# Mutating a helical minibinder against acyl carrier protein

The target is bacterial acyl carrier protein, a small acidic protein that carries growing acyl chains during fatty acid synthesis. The binding site is a mostly helical surface where a hydrophobic strip runs between carboxylates.

Target sequence: MSVEDKVKKIIAEKLGVEIDKVVPEASFVDDLGADSLDLVELIMSMEEEFETDISDEVAEKLLTVKDVIDYINSH

Starting binder, 90 residues: SPDEERLAELEREFAALEETTAILKAELKAIQAEANAELDRLGRGGPGAREVRRRLQRVDNVLVAIRRGFLLPQRAIRRQMRAVERRLAQ

Predicted starting complex, target first:
């Protein structure tokens, strides 16, 4: 499964949204309905799936689905 | 070994925080969903909408507190667990 596919699956599962809503330009908060707990849980899920640690500074900048995909692909 | 004992301790701490977070999150999410549904029925400018939005703000404030008091500590513990797991795998 590609990085993009894994990221989209995690987001859909954690936010309880249909996978077809999880498009690269979608904002977690504005488009997908994430609250502050959801955002931290998403980051933790990404850290677990990709076996990496995401700093708080970086996490604050991951606002869209694309932001996460781009981060994982460059790290 | 000391690392195995440390990992077991971290696992217990993580599980306790995770359980509490899950309970609190589920309750607050239910309240949030009910408030959003009420807001939809009232309409954005309808009578009482301001009070429902104030309730949603209070819920959001509590979610922020849960994030700080439970979820961020869970994340920190999980990072420590990963470090110990990597040492044990060597």
């Amino acid at each position: 499964m590609s990085v993009e596919d894994k990221v989209k699956k995690i987001i859909a599962e954690k936010l309880g949204v249909e996978i077809d809503k999880v498009v690269p330009e979608a904002s977690f908060v504005d488009d997908l309905g994430a609250d502050s707990l959801d955002l931290v849980e998403l980051i933790m899920s990404m850290e677990e799936e990709f076996e990496t640690d995401i700093s708080d500074e970086v996490a604050e900048k991951l606002l869209t689905v694309k932001d996460v995909i781009d981060y994982i692909n460059s790290h | 070994s000391p690392d195995e004992e440390r990992l077991a301790e971290l696992e217990r701490e993580f599980a306790a925080l995770e359980e509490t977070t899950a309970i609190l999150k589920a309750e607050l999410k239910a309240i949030q969903a009910e408030a959003n549904a009420e807001l939809d029925r009232l309409g954005r400018g309808g009578p009482g909408a301001r009070e429902v939005r104030r309730r949603l703000q209070r819920v959001d404030n509590v979610l922020v507190a849960i994030r700080r008091g439970f979820l961020l500590p869970q994340r920190a513990i999980r990072r420590q667990m990963r470090a110990v797991e990597r040492r044990l795998a060597q």

The strip consists of target L37, V40 and M44, with target D35 and D38 at one end and E47, E48 and D53 at the other. Below, target residues are always labeled as such, and all others belong to the binder. Nothing here is measured in a lab: every structure and every effect is a computed prediction.

## F14L+R78Y

F14L+R78Y ranks far lower than the starting design. Originally, F14 on helix 1 rests against target M44, and R78 on helix 2 pairs with target E48. The mutant shrinks the first side chain and neutralizes the second, and the calculation cannot place it reliably. Either loss could be responsible.

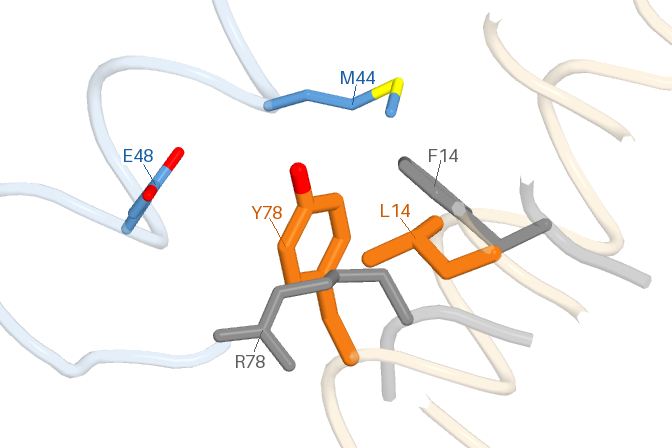
F14L and R78Y near target M44 and E48, with old side chains in gray, new ones in orange and target residues in blue. Here and below, any dashes link polar atoms that lie close in one sampled model; some don't hold up in repeat predictions, and the text doesn't count them.

## Q32R+R82H

The predicted effect of Q32R+R82H is negative. R32 turns a glancing contact with target D35 into a salt bridge, but H82 replaces bridges to target E47, E48 and D53 with a hydrogen bond to target E48. That loss plausibly outweighs the gain.

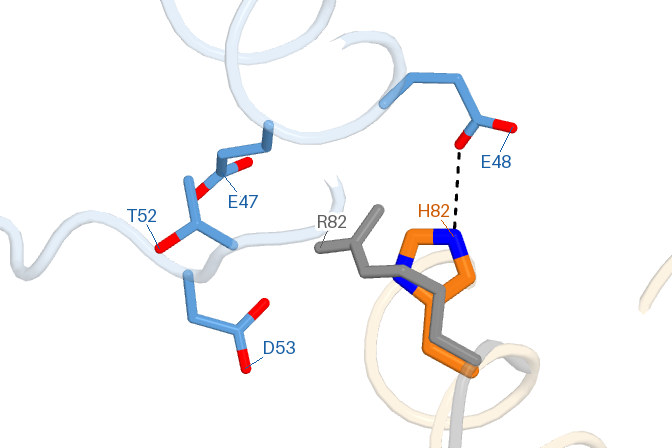
R82H beside target E47, E48, T52 and D53.

## K29A+L63G

Predicted affinity decreases sharply with K29A+L63G, and no dependable binding mode emerges. The mutations remove K29's salt bridges to target D35 and D38, along with L63's packing against target D35 and L37. Glycine may also destabilize helix 2.

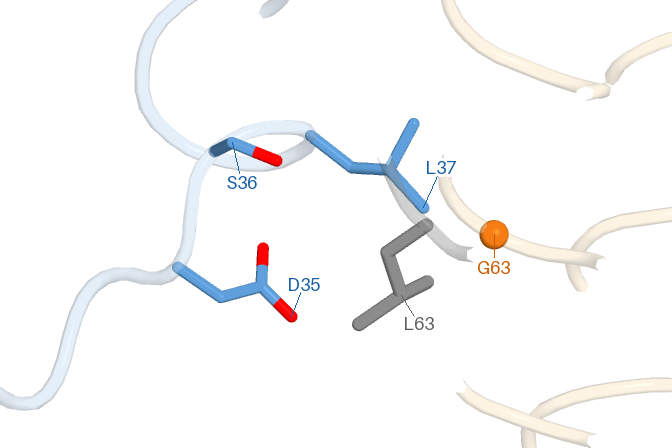
L63G next to target D35, S36 and L37.

## R67L+Q74K

R67L+Q74K ranks higher and replaces the starting sequence as the working design. Where R67 lay against target S36 and V40, L67 meets target L37 and V40, a sensible setting for a nonpolar side chain. Position 74 leaves target M44 to form a salt bridge with target E48, despite the like charge of target K14 nearby.

The whole binder also shifts: F14 moves from target M44 to target E48, and E18 pairs with target K14. The benefit cannot be assigned to either mutation alone.

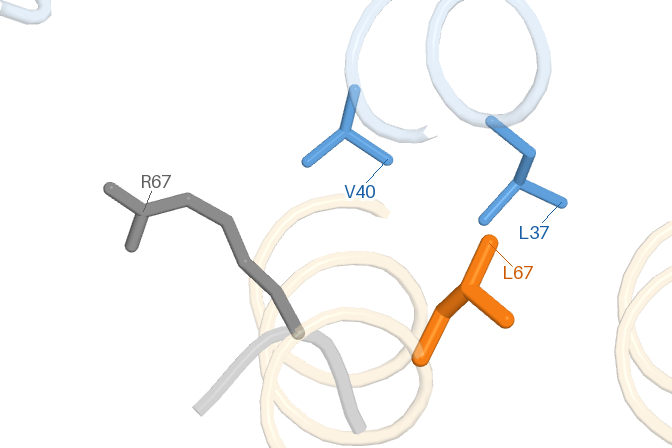
R67L by target L37 and V40, with the earlier binder superimposed on the mutant's pose.

## R75K+R82F

The calculation strongly disfavors R75K+R82F and finds no trustworthy complex. In the working design, R75 lies across target M44 and bridges to target E47 and D53, while R82 pairs with target E49. Lysine keeps the charge with less reach, whereas phenylalanine offers these carboxylates neither charge nor hydrogen bonds.

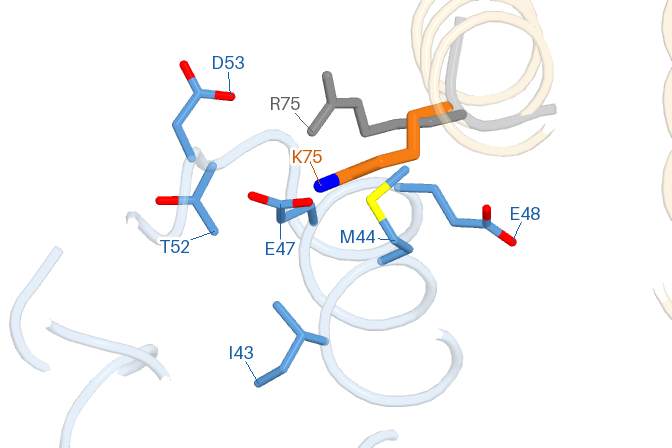
R75K overlaid on the earlier pose, near target M44, E47, E48 and D53.

## K25Y+R86Y

With K25Y+R86Y, predicted affinity is much lower. K25 had salt bridges to target D38 and E41, whereas Y25 touches target L37 and hydrogen-bonds to target D38. Y86 gives up R86's bridge to target E51, and the binder shifts. Losing positive charges at two acidic patches is the likely cost.

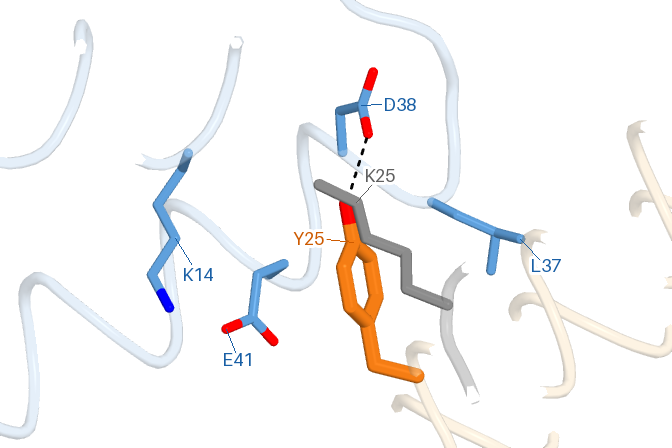
K25Y among target K14, L37, D38 and E41.

## L28A+R78H

L28A+R78H has a large negative predicted effect. Alanine no longer reaches target L37, which L28 covered. H78 contacts target M44, E47 and E48 in a rearranged complex, but lacks arginine's salt bridge to target E49. The new contacts apparently do not compensate.

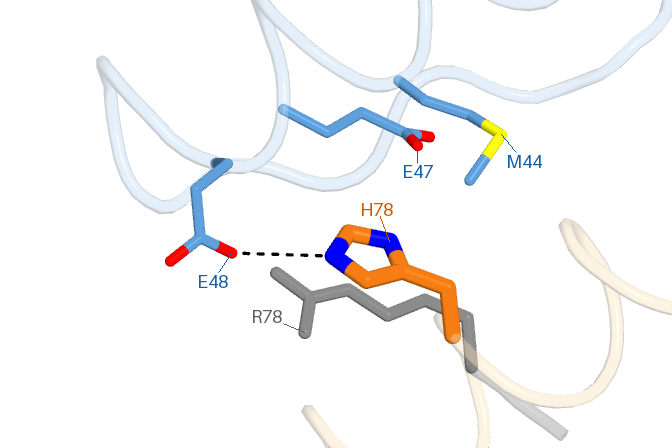
R78H by target M44, E47 and E48, with the earlier binder aligned to the mutant's pose.

## R75K+R82H

Predicted affinity increases with R75K+R82H, and both mutations are carried forward. K75 preserves arginine's packing and its bridges to target E47 and D53. H82 stays against target E51 and trades a salt bridge for hydrogen bonds to the backbone of target E48 and E49.

This mutant differs from R75K+R82F only at position 82, so histidine is clearly preferred to phenylalanine, probably because it can hydrogen-bond. R82H also appeared in the lower-ranking Q32R+R82H, but in that earlier pose arginine had a richer salt-bridge network to lose.

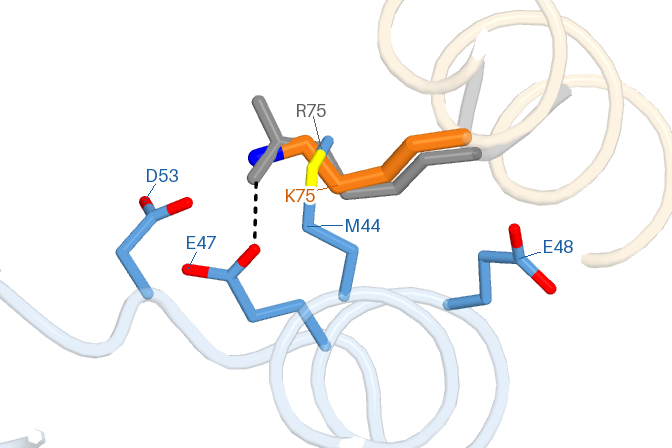
R75K facing target M44, E47, E48 and D53.

## L28W+K75A

L28W+K75A ranks much lower, and its placement on the target is uncertain. Alanine can supply neither K75's packing against target M44 nor its bridges to target E47 and D53. Tryptophan may also be too bulky for L28's spot beside target L37.

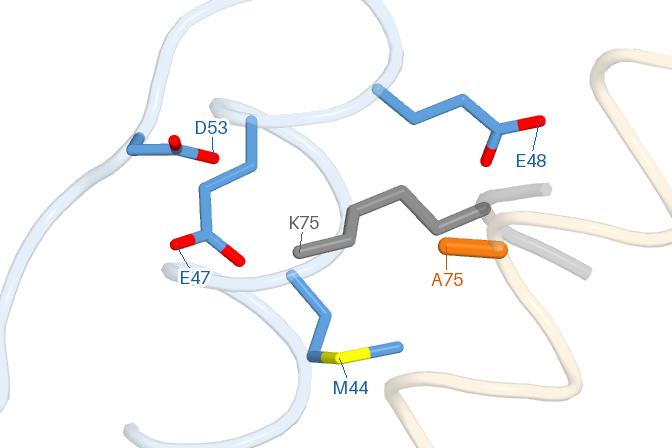
K75A near target M44, E47, E48 and D53.

## E18M+H82Y

Predicted affinity is essentially unchanged by E18M+H82Y, so neither mutation is kept. M18 loses both an attraction to target K14 and a repulsion from target E13, which may cancel. Y82 still touches target E51 and hydrogen-bonds to target E49, supporting the idea that a ring here needs a polar group.

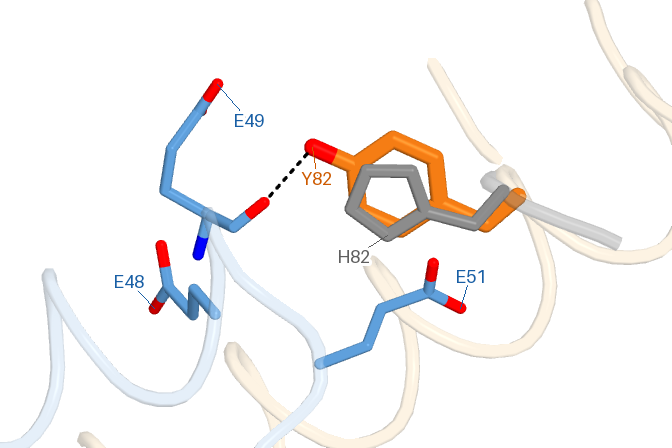
H82Y alongside target E48, E49 and E51.

## L67V+R86D

L67V+R86D is heavily disfavored by the calculation, with no reliable docking geometry. Valine has less reach than L67 toward target L37 and V40, and it suits helices less well. Aspartate puts a negative charge where R86 paired with target E51, so repulsion may contribute.

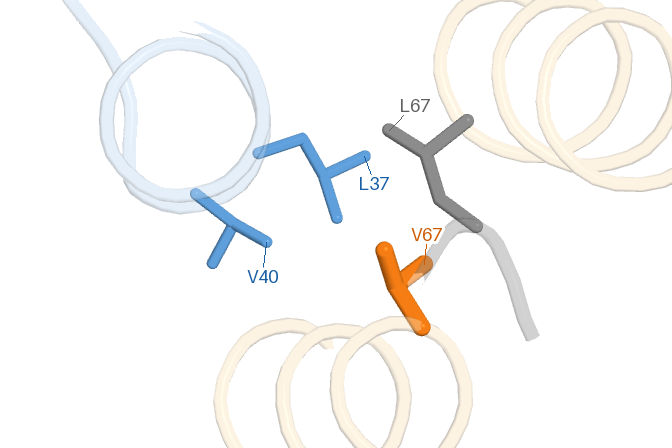
L67V opposite target L37 and V40.

## L71I+K75L

The predicted effect of L71I+K75L is strongly negative, and the complex is too uncertain to interpret. L71 sat against target E41 and M44, a fit that a beta-branched side chain might disturb. L75 could still offer hydrophobic surface but, like alanine, cannot pair with target E47 and D53.

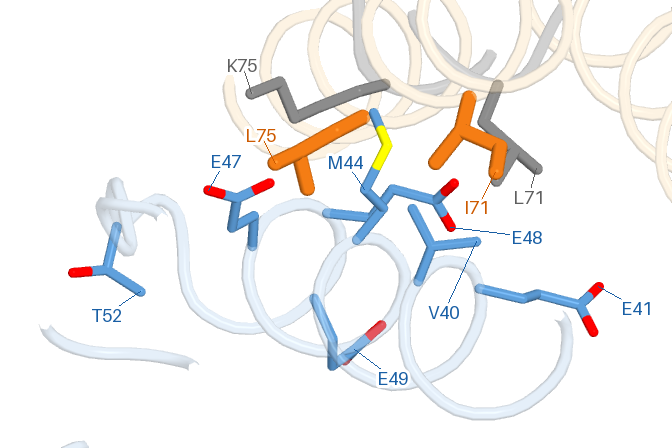
L71I and K75L overlaid on the earlier pose, around target V40, E41, M44, E47 and E48.

## A16I+Q32R

A16I+Q32R is favored by the calculation and becomes the working design. R32 retains glutamine's hydrogen bond to target S36, adds a salt bridge to target D35 and lies along target L37. Position 16 makes no lasting target contact before or after, so R32 is the likelier contributor, although it is never tested alone. Its earlier appearance with R82H involved a different partner mutation and a different pose.

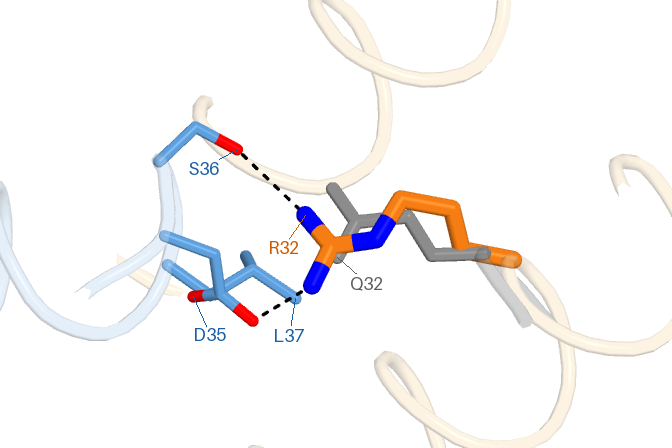
Q32R beside target D35, S36 and L37.

## L72P+K74M

Predicted affinity is far lower for L72P+K74M, which yields no convincing bound arrangement. Proline replaces a leucine touching target M44 and probably disrupts helix 2. Methionine also removes the charge behind K74's salt bridge to target E48.

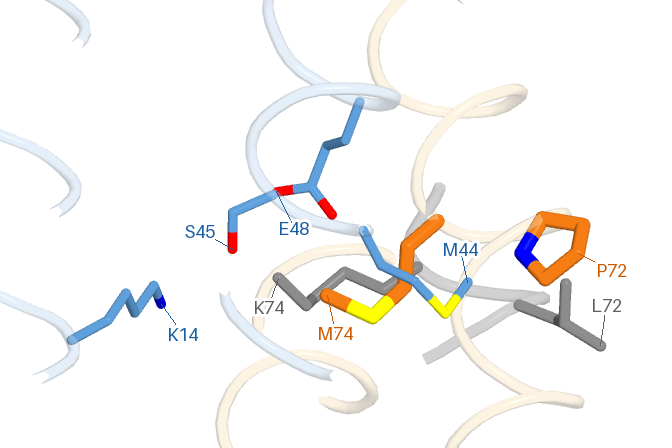
L72P and K74M overlaid on the earlier pose, near target K14, M44, S45 and E48.

## R32Y+K74H

R32Y+K74H brings a large decrease in predicted affinity. Y32 keeps none of arginine's contacts with target D35, S36 and L37, and H74 only grazes target E48, where lysine formed a salt bridge. Both mutations replace a flexible cation with a largely neutral ring, which seems a poor match for these carboxylates.

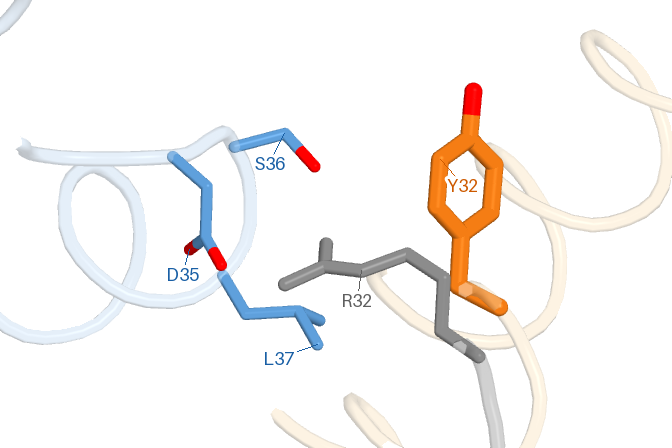
R32Y near target D35, S36 and L37.

## F14Y+Q80R

F14Y+Q80R ranks about level with the working design and is not adopted. Y14 keeps its ring against target E48 and adds a hydrogen bond to it, while position 80 stays off the interface. The contacts do not explain why the extra bond brings no benefit.

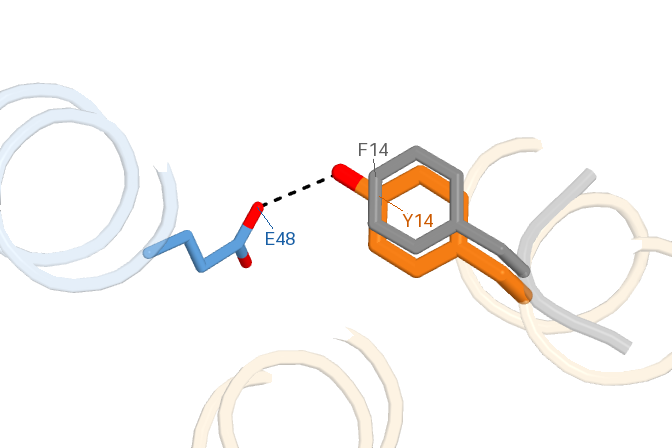
F14Y next to target E48.

## The final design and what the target wants

The best design carries A16I+Q32R+R67L+Q74K+R75K+R82H. It ranks far higher than the start, and its interface is predicted with confidence.

Final sequence: SPDEERLAELEREFAILEETTAILKAELKAIRAEANAELDRLGRGGPGAREVRRRLQRVDNVLVAILRGFLLPKKAIRRQMHAVERRLAQ

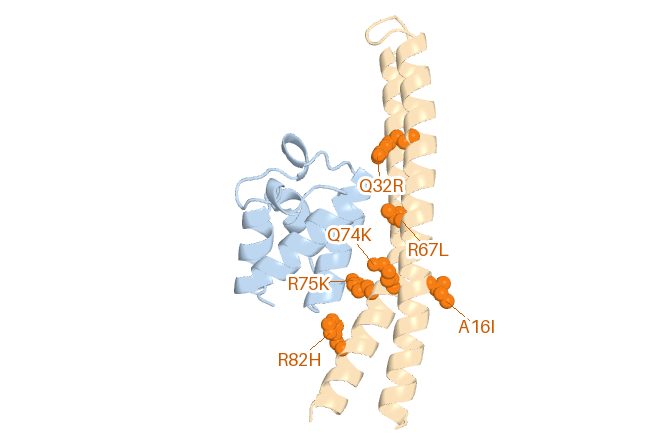
The final complex, with the target in pale blue, the binder in pale orange and mutated side chains as orange spheres.

The predictions favor a nonpolar center, with L28 and L67 on target L37, L71 on target V40 and M44, and L72 on target M44. Around it, they favor long, positively charged side chains. K25, K29 and R32 engage the patch formed by target D35, D38 and E41, while K74, K75, R78, R79 and R86 cover target E47, E48, E49, E51 and D53. At position 82, a hydrogen-bonding ring such as histidine or tyrosine appears to suit the final pose.

The calculation generally disfavors mutants that neutralize or reverse those charges, shrink or reshape the central leucines, or put glycine or proline into helix 2. Because the mutations come in pairs, these overall patterns are better supported than the verdict on most individual positions.